# Designing a minibinder for a nucleoside hydrolase domain protein

The target is an inosine/uridine-preferring nucleoside hydrolase domain-containing protein from Mesangiospermae.

Target sequence: MGEGCVLVSNNAMGEVERKKIIIDTDPGIDDAMAIFIALSSPEVEVIGLTTIFGNVYTSLATRNALHLLEIADRGDIPVAEGSHTTIKNCKKLRIADFVHGSDGLGNQNFPPPKGKKIDQSAAEFLVEKANEYPGKVTVVALGPLTNIALAIELDPGFPEKVGQILILGGAFSVNGNVNPAAEANIFGDPDAADVVFTSGADILAVGINVTHQVVLTESEHLLQILIVKSLH

Starting binder sequence: RKEKKLKKMFHLVYNLLQYQNNQMKKFIKRMRENDDEDEEEIEEIEKEFKERKEKIKKQLKNFIKIIMKDEDEEIVEKLEKMIEKL

Folding the sequences together gives this model.
């Protein structure tokens, strides 16, 4: 058990020390780019995708998430389907299919994905992973915050057990340093946003005009994910 | 095999961007064909679309630099030329 064992462990432990993330997603084009960047990033471990309504309705978001994982050859990553309605049980009546296509992926005529969602809801999956890896799971929220709010309702201890919640596409004024940008993601479920932002969780919200505020020590790849999404 | 996977990722995103660009052009055209629409509003929307288009092209260039950083520069340059045509 000499130096070779230690050297192999250091290289393997470097991958084991990767930042664990769950991407909460409503796949449109920006989500697809963010997911593919995360999957291509050696410093980040995607341990699951949770799906939500936004660019498309939730069942279509789930199908698209499975398809993106299939293209990336990462069918090993679980997909947990999230809420179909806002936290106040409002259905999204409008689908942005004109811009995204009826399949949410530009009508590229893909066959159905071979993978399947897991039986857990997104909220159940989020709570389970925060319990399994206390303080070590970063949730990357690319859509409305409904699933995260439901996780907090399911387990009031979730905000203390999750590591960090990164919220993309929103900007909040911080003493005149950042102009708030009202983004469809936050206002797609404003009641859920209120639950999440008042929860006590460690939250970083990244807007178009903010690139580095709280992500100073994050990996280059996680920062690149934030940059790609924020340039939208 | 790795190159093929990365190209599939690129083409999915590229085709979706191209679809969105085409749909936005159709939207602007339909607005101009509608007599009830204010030309000042149409010009403002068209300006926003043009700005978004340039942001998308920039995002896609950054995307290929990230996912294909270990690939042949000739492949990356070819894909960048495809993006410039959007």
């Amino acid at each position: 058990m000499g130096e070779g064992c230690v050297l192999v462990s250091n290289n393997a432990m470097g991958e084991v020390e990767r930042k664990k993330i769950i991407i909460d997603t409503d796949p449109g084009i920006d989500d697809a780019m963010a997911i593919f960047i995360a999957l291509s990033s050696p410093e980040v471990e995607v341990i699951g995708l949770t799906t939500i309504f936004g660019n498309v309705y939730t069942s279509l978001a789930t199908r698209n998430a499975l398809h993106l994982l299939e293209i990336a050859d990462r069918g090993d990553i679980p997909v947990a389907e999230g809420s179909h309605t806002t936290i106040k049980n409002c259905k999204k009546l409008r689908i942005a299919d004109f811009v995204h296509g009826s399949d949410g992926l530009g009508n590229q005529n893909f066959p159905p994905p071979k993978g399947k969602k897991i039986d857990q809801s997104a909220a159940e999956f989020l709570v389970e992973k925060a319990n399994e890896y206390p303080g070590k799971v970063t949730v990357v929220a690319l859509g409305p915050l409904t699933n995260i709010a439901l996780a907090i309702e399911l387990d009031p201890g979730f905000p203390e057990k999750v590591g960090q919640i990164l919220i993309l596409g929103g900007a909040f004024s911080v003493n005149g340093n950042v102009n708030p940008a009202a983004e469809a993601n936050i206002f797609g479920d404003p009641d859920a946003a209120d639950v999440v932002f008042t929860s006590g969780a460690d939250i970083l919200a990244v807007g178009i005009n903010v690139t580095h505020q709280v992500v100073l020590t994050e990996s280059e790849h996680l920062l690149q994910i934030l940059i790609v999404k924020s340039l939208h | 095999r790795k190159e093929k996977k990365l190209k599939k990722m690129f083409h999915l995103v590229y085709n979706l961007l191209q679809y969105q660009n085409n749909q936005m052009k159709k939207f602007i055209k339909r607005m101009r064909e509608n007599d009830d629409e204010d030309e000042e509003e149409i010009e403002e929307i068209e300006k926003e679309f043009k700005e978004r288009k340039e942001k998308i092209k920039k995002q896609l260039k950054n995307f290929i630099k990230i996912i294909m950083k270990d690939e042949d520069e000739e492949i990356v340059e070819k894909l960048e030329k495809m993006i410039e045509k959007l």

All structures and binding effects described here are predicted by computation, and none is measured in a laboratory.

## I to R at position 56

What does a positive charge do at this site in the binder's second helix?

Result: The replacement is predicted to stabilize the complex. Binder I56 has no lasting contact with the target, whereas R56 forms a salt bridge with target D30. The long, basic side chain probably helps by reaching this acidic partner. The mutant becomes the current lead.

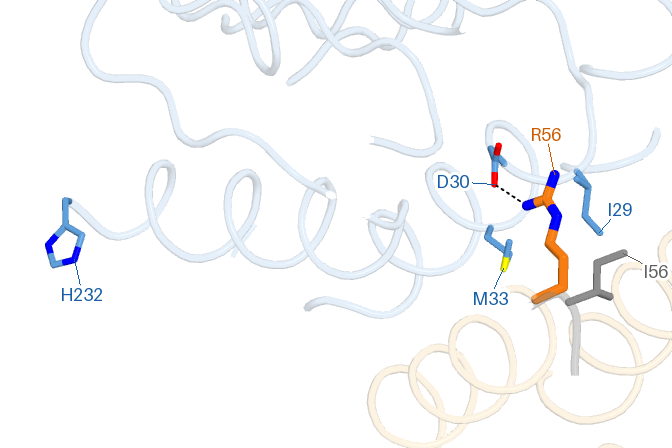
I to R at position 56 near target I29, D30 and M33, with the old side chain gray, the new one orange and target residues blue. Only one of the repeated predictions is pictured each time, with dashes for its possible hydrogen bonds; the text goes by what most predictions agree on, which may be fewer bonds.

## L to F at position 16, L to I at 17, K to F at 55, M to E at 82

How does the binder respond to replacements across all three of its helices?

Result: Predicted affinity is higher, and all four are carried forward. Binder L16 touches target I29 and L105; F16 keeps both and adds G28, H100, G104 and G106. Binder position 17 still meets target I29, positions 55 and 82 make no stable contact, and binder Q20 loses its hydrogen bond to target H100. The ring's wider coverage may contribute, but no single replacement can be credited.

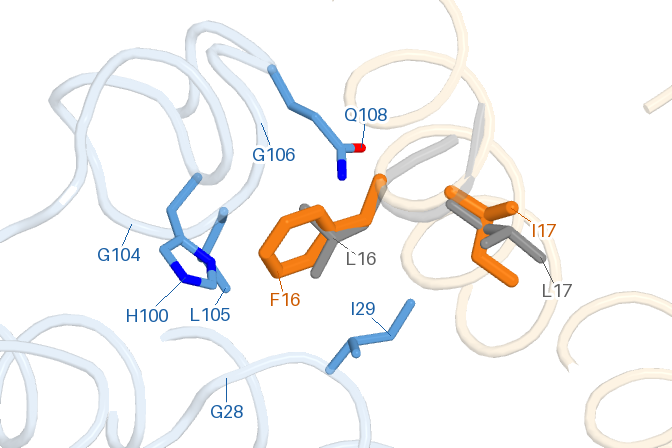
L to F at position 16 and L to I at 17, with target G28, I29, H100 and L105.

## L to N at position 12, F to M at 55

What happens with an amide in the first helix and a flexible side chain in the second?

Result: The pair is predicted to diminish binding severely, and the current lead stays. Binder L12 normally nestles against target L68, I71 and F110. The mutant cannot be placed reliably, so its contacts are unknown. A polar group facing that greasy patch is the likelier cause, since binder F55 has no regular contact to lose.

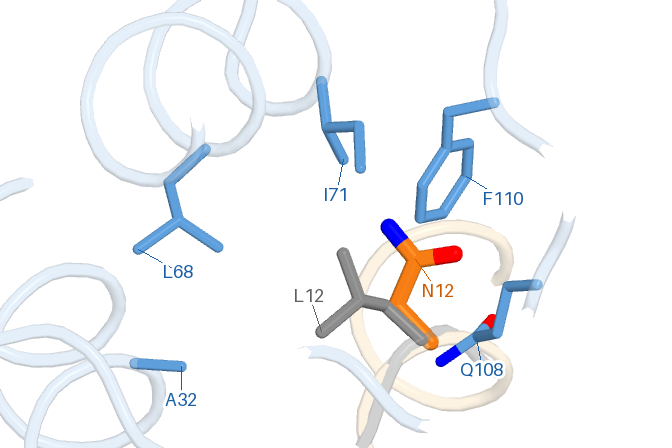
L to N at position 12, overlaid on the earlier design's pose, with target L68, I71 and F110.

## L to F at position 12, F to W at 16, F to Q at 55, I to V at 67

What follows from enlarging two first-helix residues and shrinking two in the second?

Result: Predicted affinity barely moves, so the current lead is kept. Binder F12 retains leucine's partners and also lies against target F36, L105 and Q108. Binder W16 covers the same area as F16 except target H100, V67 still meets target I37 and S40, and Q55 stays free. These hydrophobic sites seem to tolerate changes in size, though opposing effects could cancel.

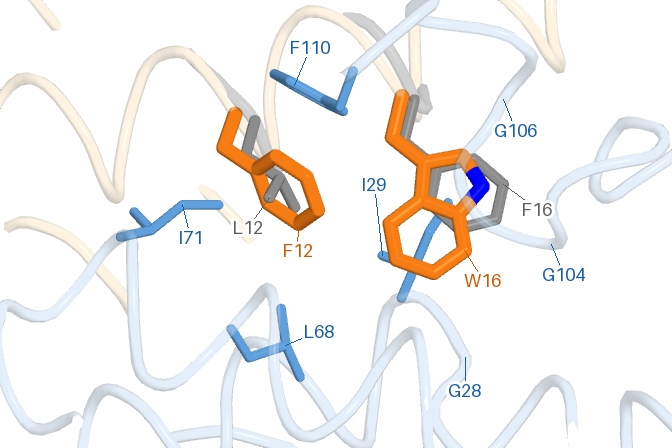
F to W at position 16 and L to F at 12, with target I29, L68, I71 and F110.

## K to M at position 5, M to F at 9, L to D at 12, Y to Q at 19

How does a reworked first helix fare?

Result: It is predicted to destabilize the complex greatly and is dropped. The binder shifts, with M5 moving from target A72 to I71, and F9 leaving A72 for A32 and Q108 while keeping F36. Binder D12 touches only target Q108. Binder Q19 loses the tyrosine's packing along target V99, G101, G106 and N107, and its hydrogen bond to N107. Losing these two anchors plausibly outweighs the new contacts.

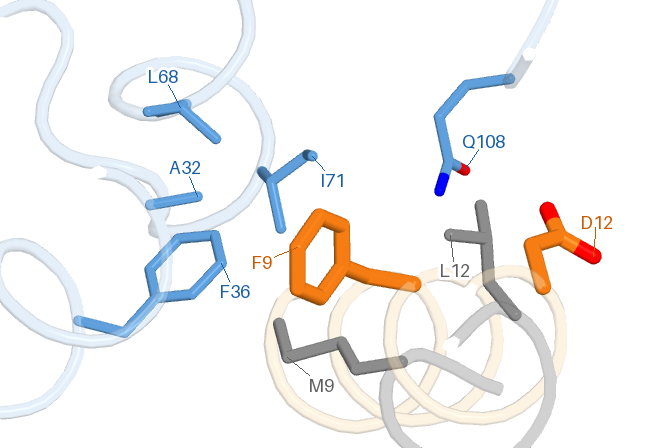
M to F at position 9 and L to D at 12, with the old binder overlaid on the new pose beside target F36, L68 and I71.

## K to Y at position 8, I to E at 17, Q to D at 23, Q to N at 59

What is the effect of a ring, two acids and a shorter amide?

Result: They are expected to hurt badly and are not kept. Binder E17 loses target I29, and D23 loses the hydrogen bond to the backbone of target F98. Binder N59 gives up a hydrogen bond to target D30 and packing with M33, touching L231 instead. Binder Y8, like the lysine, only grazes target I71. The shorter side chains may lack reach, and an acid is a poor match for isoleucine.

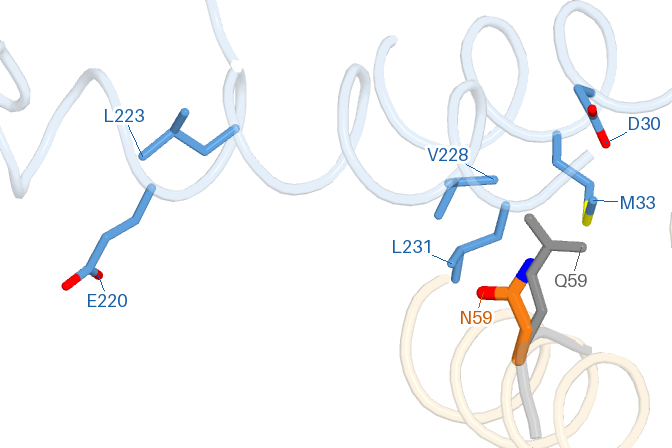
Q to N at position 59, with target D30, M33 and L231.

## K to R at position 8

Does the kind of basic residue matter early in the first helix?

Result: The replacement is predicted to be harmless but no real help, leaving the current lead in place. Both binder side chains just brush target I71, which offers no partner for their charge.

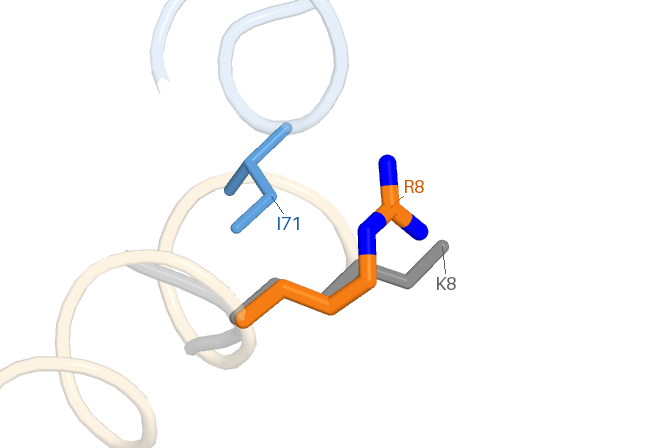
K to R at position 8, beside target I71.

## F to Y at position 55

What does adding a hydroxyl to this second-helix ring do?

Result: Predicted binding is essentially unchanged, and F55 stays. Neither binder ring engages the target consistently, so the hydroxyl apparently has little to act on.

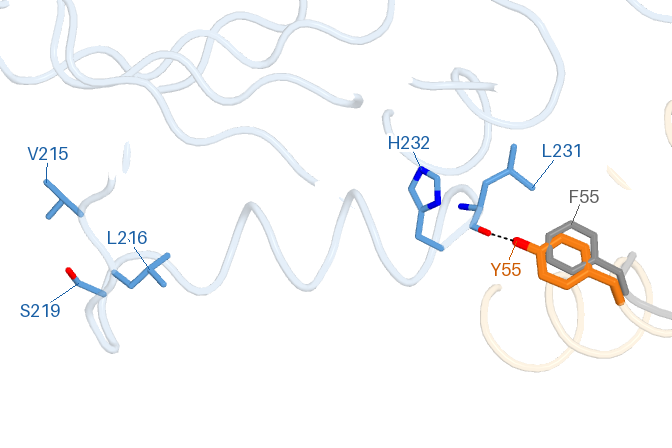
F to Y at position 55, with target S219, L231 and H232.

## K to Y at position 8, Q to Y at 23, F to E at 55, F to E at 63

What if the first helix gains two rings and the second trades two for acids?

Result: Predicted affinity is far lower, so the current lead stands. Binder F63 rests on target M33, F36 and I37; E63 loses F36 and puts a charge on this nonpolar surface, a likely cost. Binder Y8 meets target I71, Y23 touches F98 and V99 without the backbone hydrogen bond, and E55 stays free. The binder shifts, and its L12 leaves target L68 and I71.

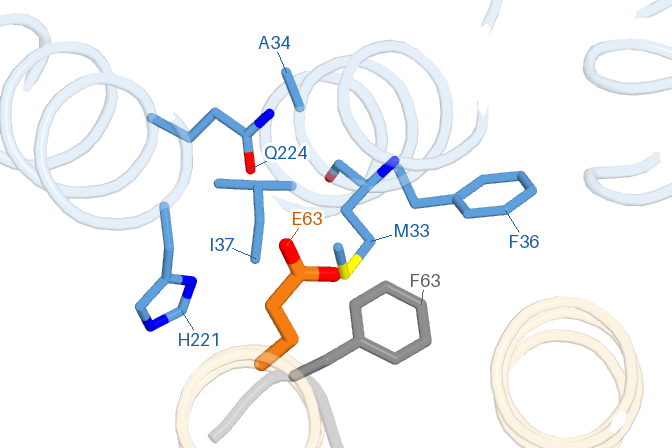
F to E at position 63, with target M33, F36 and I37.

## K to Y at position 5, K to M at 8, R to F at 30, R to Y at 56

How do uncharged residues perform in place of four basic ones?

Result: The set is predicted to be harmful and is discarded. Binder Y5 adds target F36, L39 and S40 to its contact with A72, and M8 meets F36 and I71, while F30 touches nothing steadily. Binder Y56 lies against target I29 but cannot keep the salt bridge to D30. As the binder shifts, its L12 leaves target L68 and I71. The added packing apparently fails to repay these losses.

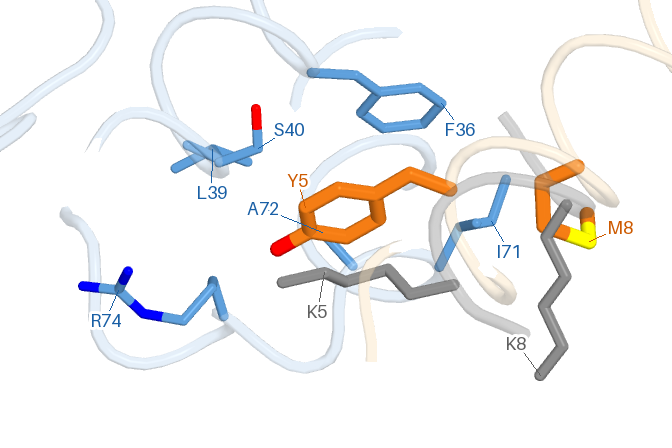
K to Y at position 5 and K to M at 8, with the old binder overlaid on the new pose beside target F36, I71 and A72.

## Q to Y at position 23, R to K at 30, F to Q at 63, I to V at 67

What comes of these replacements in the later turns of the first two helices?

Result: They are expected to hurt, and none is retained. In a shifted pose, binder Q63 keeps only target F36, and V67 loses I37 and hardly reaches S40. Binder Y23 again lacks the hydrogen bond to target F98, and K30 makes no lasting contact. Thinner coverage of target M33 and I37 may explain part of the decline.

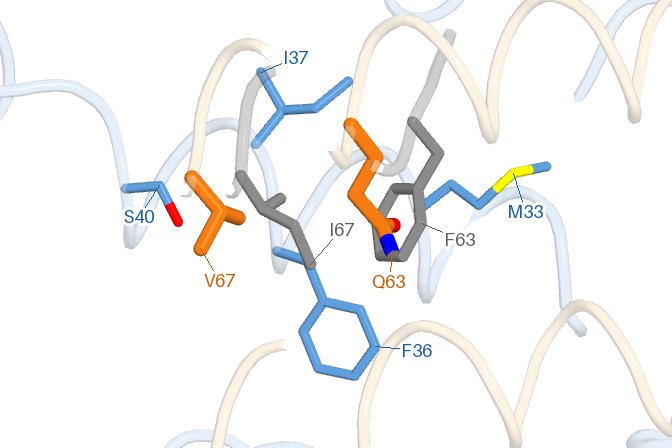
F to Q at position 63 and I to V at 67, with target M33, F36, I37 and S40.

## M to K at position 9, L to I at 12, F to Q at 55, F to H at 63

How does the interface take a leucine isomer alongside three more polar residues?

Result: The mutant is predicted to diminish binding and is set aside. The binder shifts; its I12 keeps target F110 and gains F36, but loses L68 and I71. Binder H63 loses target F36, K9 brings a charge near F36 and A72, and Q55 skims H232. A new salt bridge from binder K5 to target D73 seems insufficient to offset the poorer hydrophobic fit.

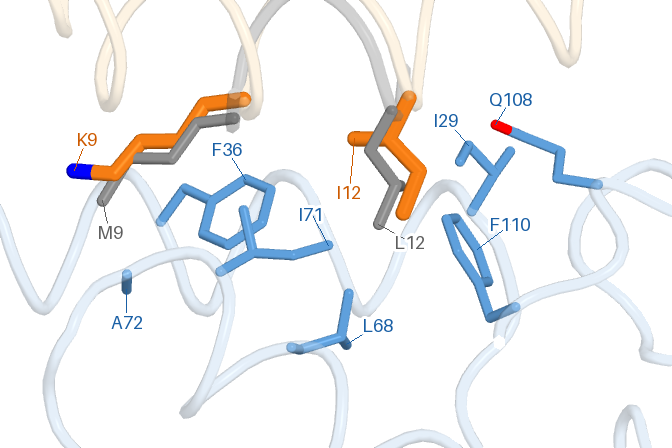
L to I at position 12 and M to K at 9, with target F36, L68, I71 and A72.

## F to M at position 16, D to P at 72

What do a flexible side chain in the first helix and a proline in a loop do together?

Result: The pair is predicted to boost binding, making this the current lead. Binder M16 keeps target G28, I29 and L105 but gives up H100, G104 and G106. Binder position 72 stays clear of the target. With a shift in pose, binder R56 gains contact with target I29 while binder V13 loses it. The contacts do not explain the gain; methionine may settle more easily, or proline may stiffen the loop.

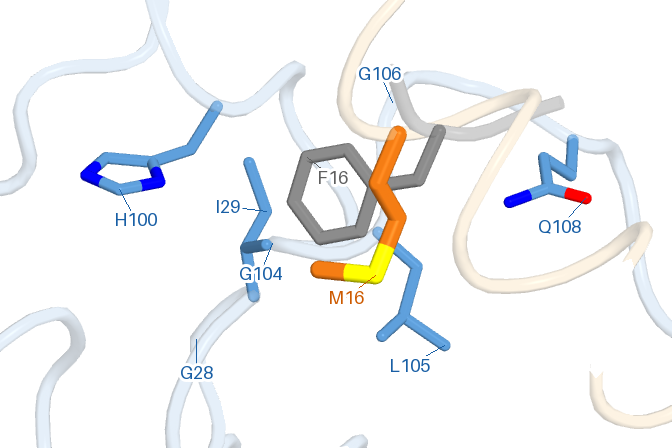
F to M at position 16, with target G28, I29, H100 and L105.

## K to Y at position 5, K to W at 8, Y to L at 19, F to Y at 55

What happens when the first helix gains two rings and gives up another?

Result: Predicted affinity is much lower, and the current lead is unchanged. Binder Y5 and W8 spread over target F36 and nearby residues, and Y55 reaches H232. However, binder L19 loses every tyrosine contact, including the hydrogen bond to target N107. The binder shifts, and its L12 loses target L68 and a backbone hydrogen bond to Q108. As with glutamine, leucine at 19 probably cannot replace both ring and hydroxyl.

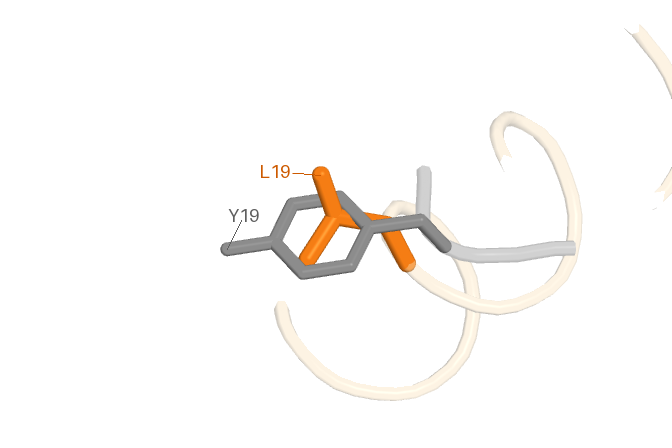
Y to L at position 19, with the old binder overlaid on the new pose and no target residue near enough to draw.

## M to L at position 24, F to W at 27

How do different hydrophobic residues fare late in the first helix?

Result: They are expected neither to help nor to hurt appreciably, and are not adopted. Binder W27 rests against target F98 just as F27 does, and L24 only grazes target V99. The larger ring finds no additional partner.

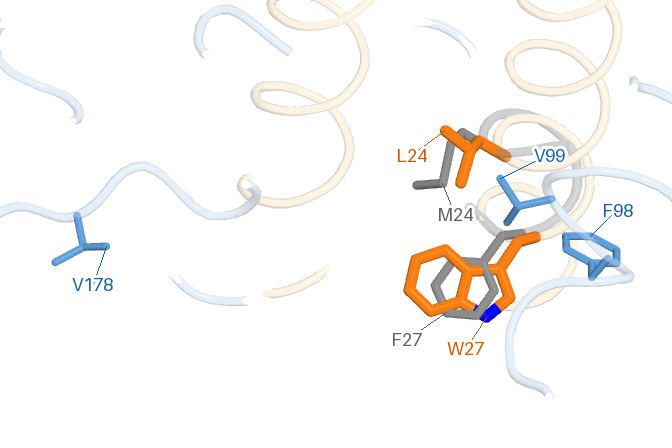
F to W at position 27 and M to L at 24, with target F98 and V99.

## K to T at position 26, R to N at 30, R to Q at 52, F to M at 55

What is the effect of removing three positive charges and a ring?

Result: The mutant is predicted to be about neutral, so the current lead remains. Binder K26 and R52 only brush target F98 and V174, respectively. Of the new residues, only Q52 grazes the target, at L222. The binder shifts and its Q59 loses the hydrogen bond to target D30, but the replaced side chains seem to contribute little.

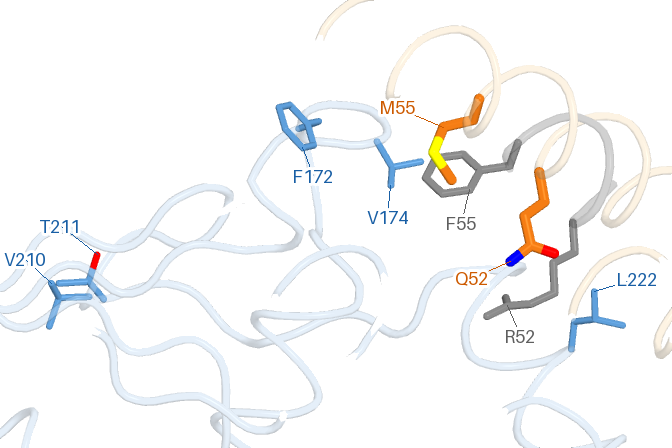
F to M at position 55 and R to Q at 52, with target V174 and L222.

## The best design

Relative to the start, the best design carries L to M at position 16, L to I at 17, K to F at 55, I to R at 56, D to P at 72 and M to E at 82. Its predicted affinity is far higher, and its interface is modelled with confidence.

Final binder sequence: RKEKKLKKMFHLVYNMIQYQNNQMKKFIKRMRENDDEDEEEIEEIEKEFKERKEFRKKQLKNFIKIIMKDEPEEIVEKLEKEIEKL

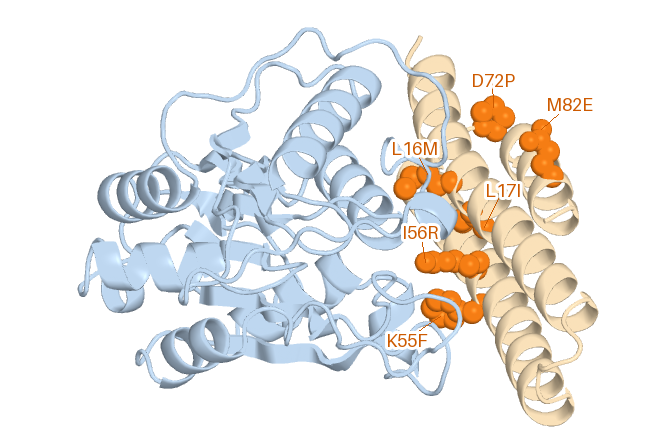
The final complex, with the target pale blue, the binder pale orange and side chains that differ from the start as orange spheres.

## What this target wants

The predictions favor hydrophobic contacts along two binder helices. Binder position 12 suits leucine or phenylalanine against target L68, I71 and F110. Position 16 accepts several large nonpolar residues beside target I29 and L105, with methionine in the best design. Binder M9, V13, F63, I66 and I67 cover the target surface around M33, F36 and I37.

The favored polar contacts are binder R56 and Q59 with target D30, Y19 with N107, N15 with Q108, and Q23 with the F98 backbone. Only the arginine's predicted benefit is shown by a single replacement. Binder F27 supplies a ring against target F98, while position 55 appears permissive.

The predictions argue against polar or charged residues at binder positions 12 and 63, against giving up Y19, Q23 or R56, and against added bulk at 5 and 8 that comes at the expense of L12's contacts. These warnings are inferred from mutants with several replacements.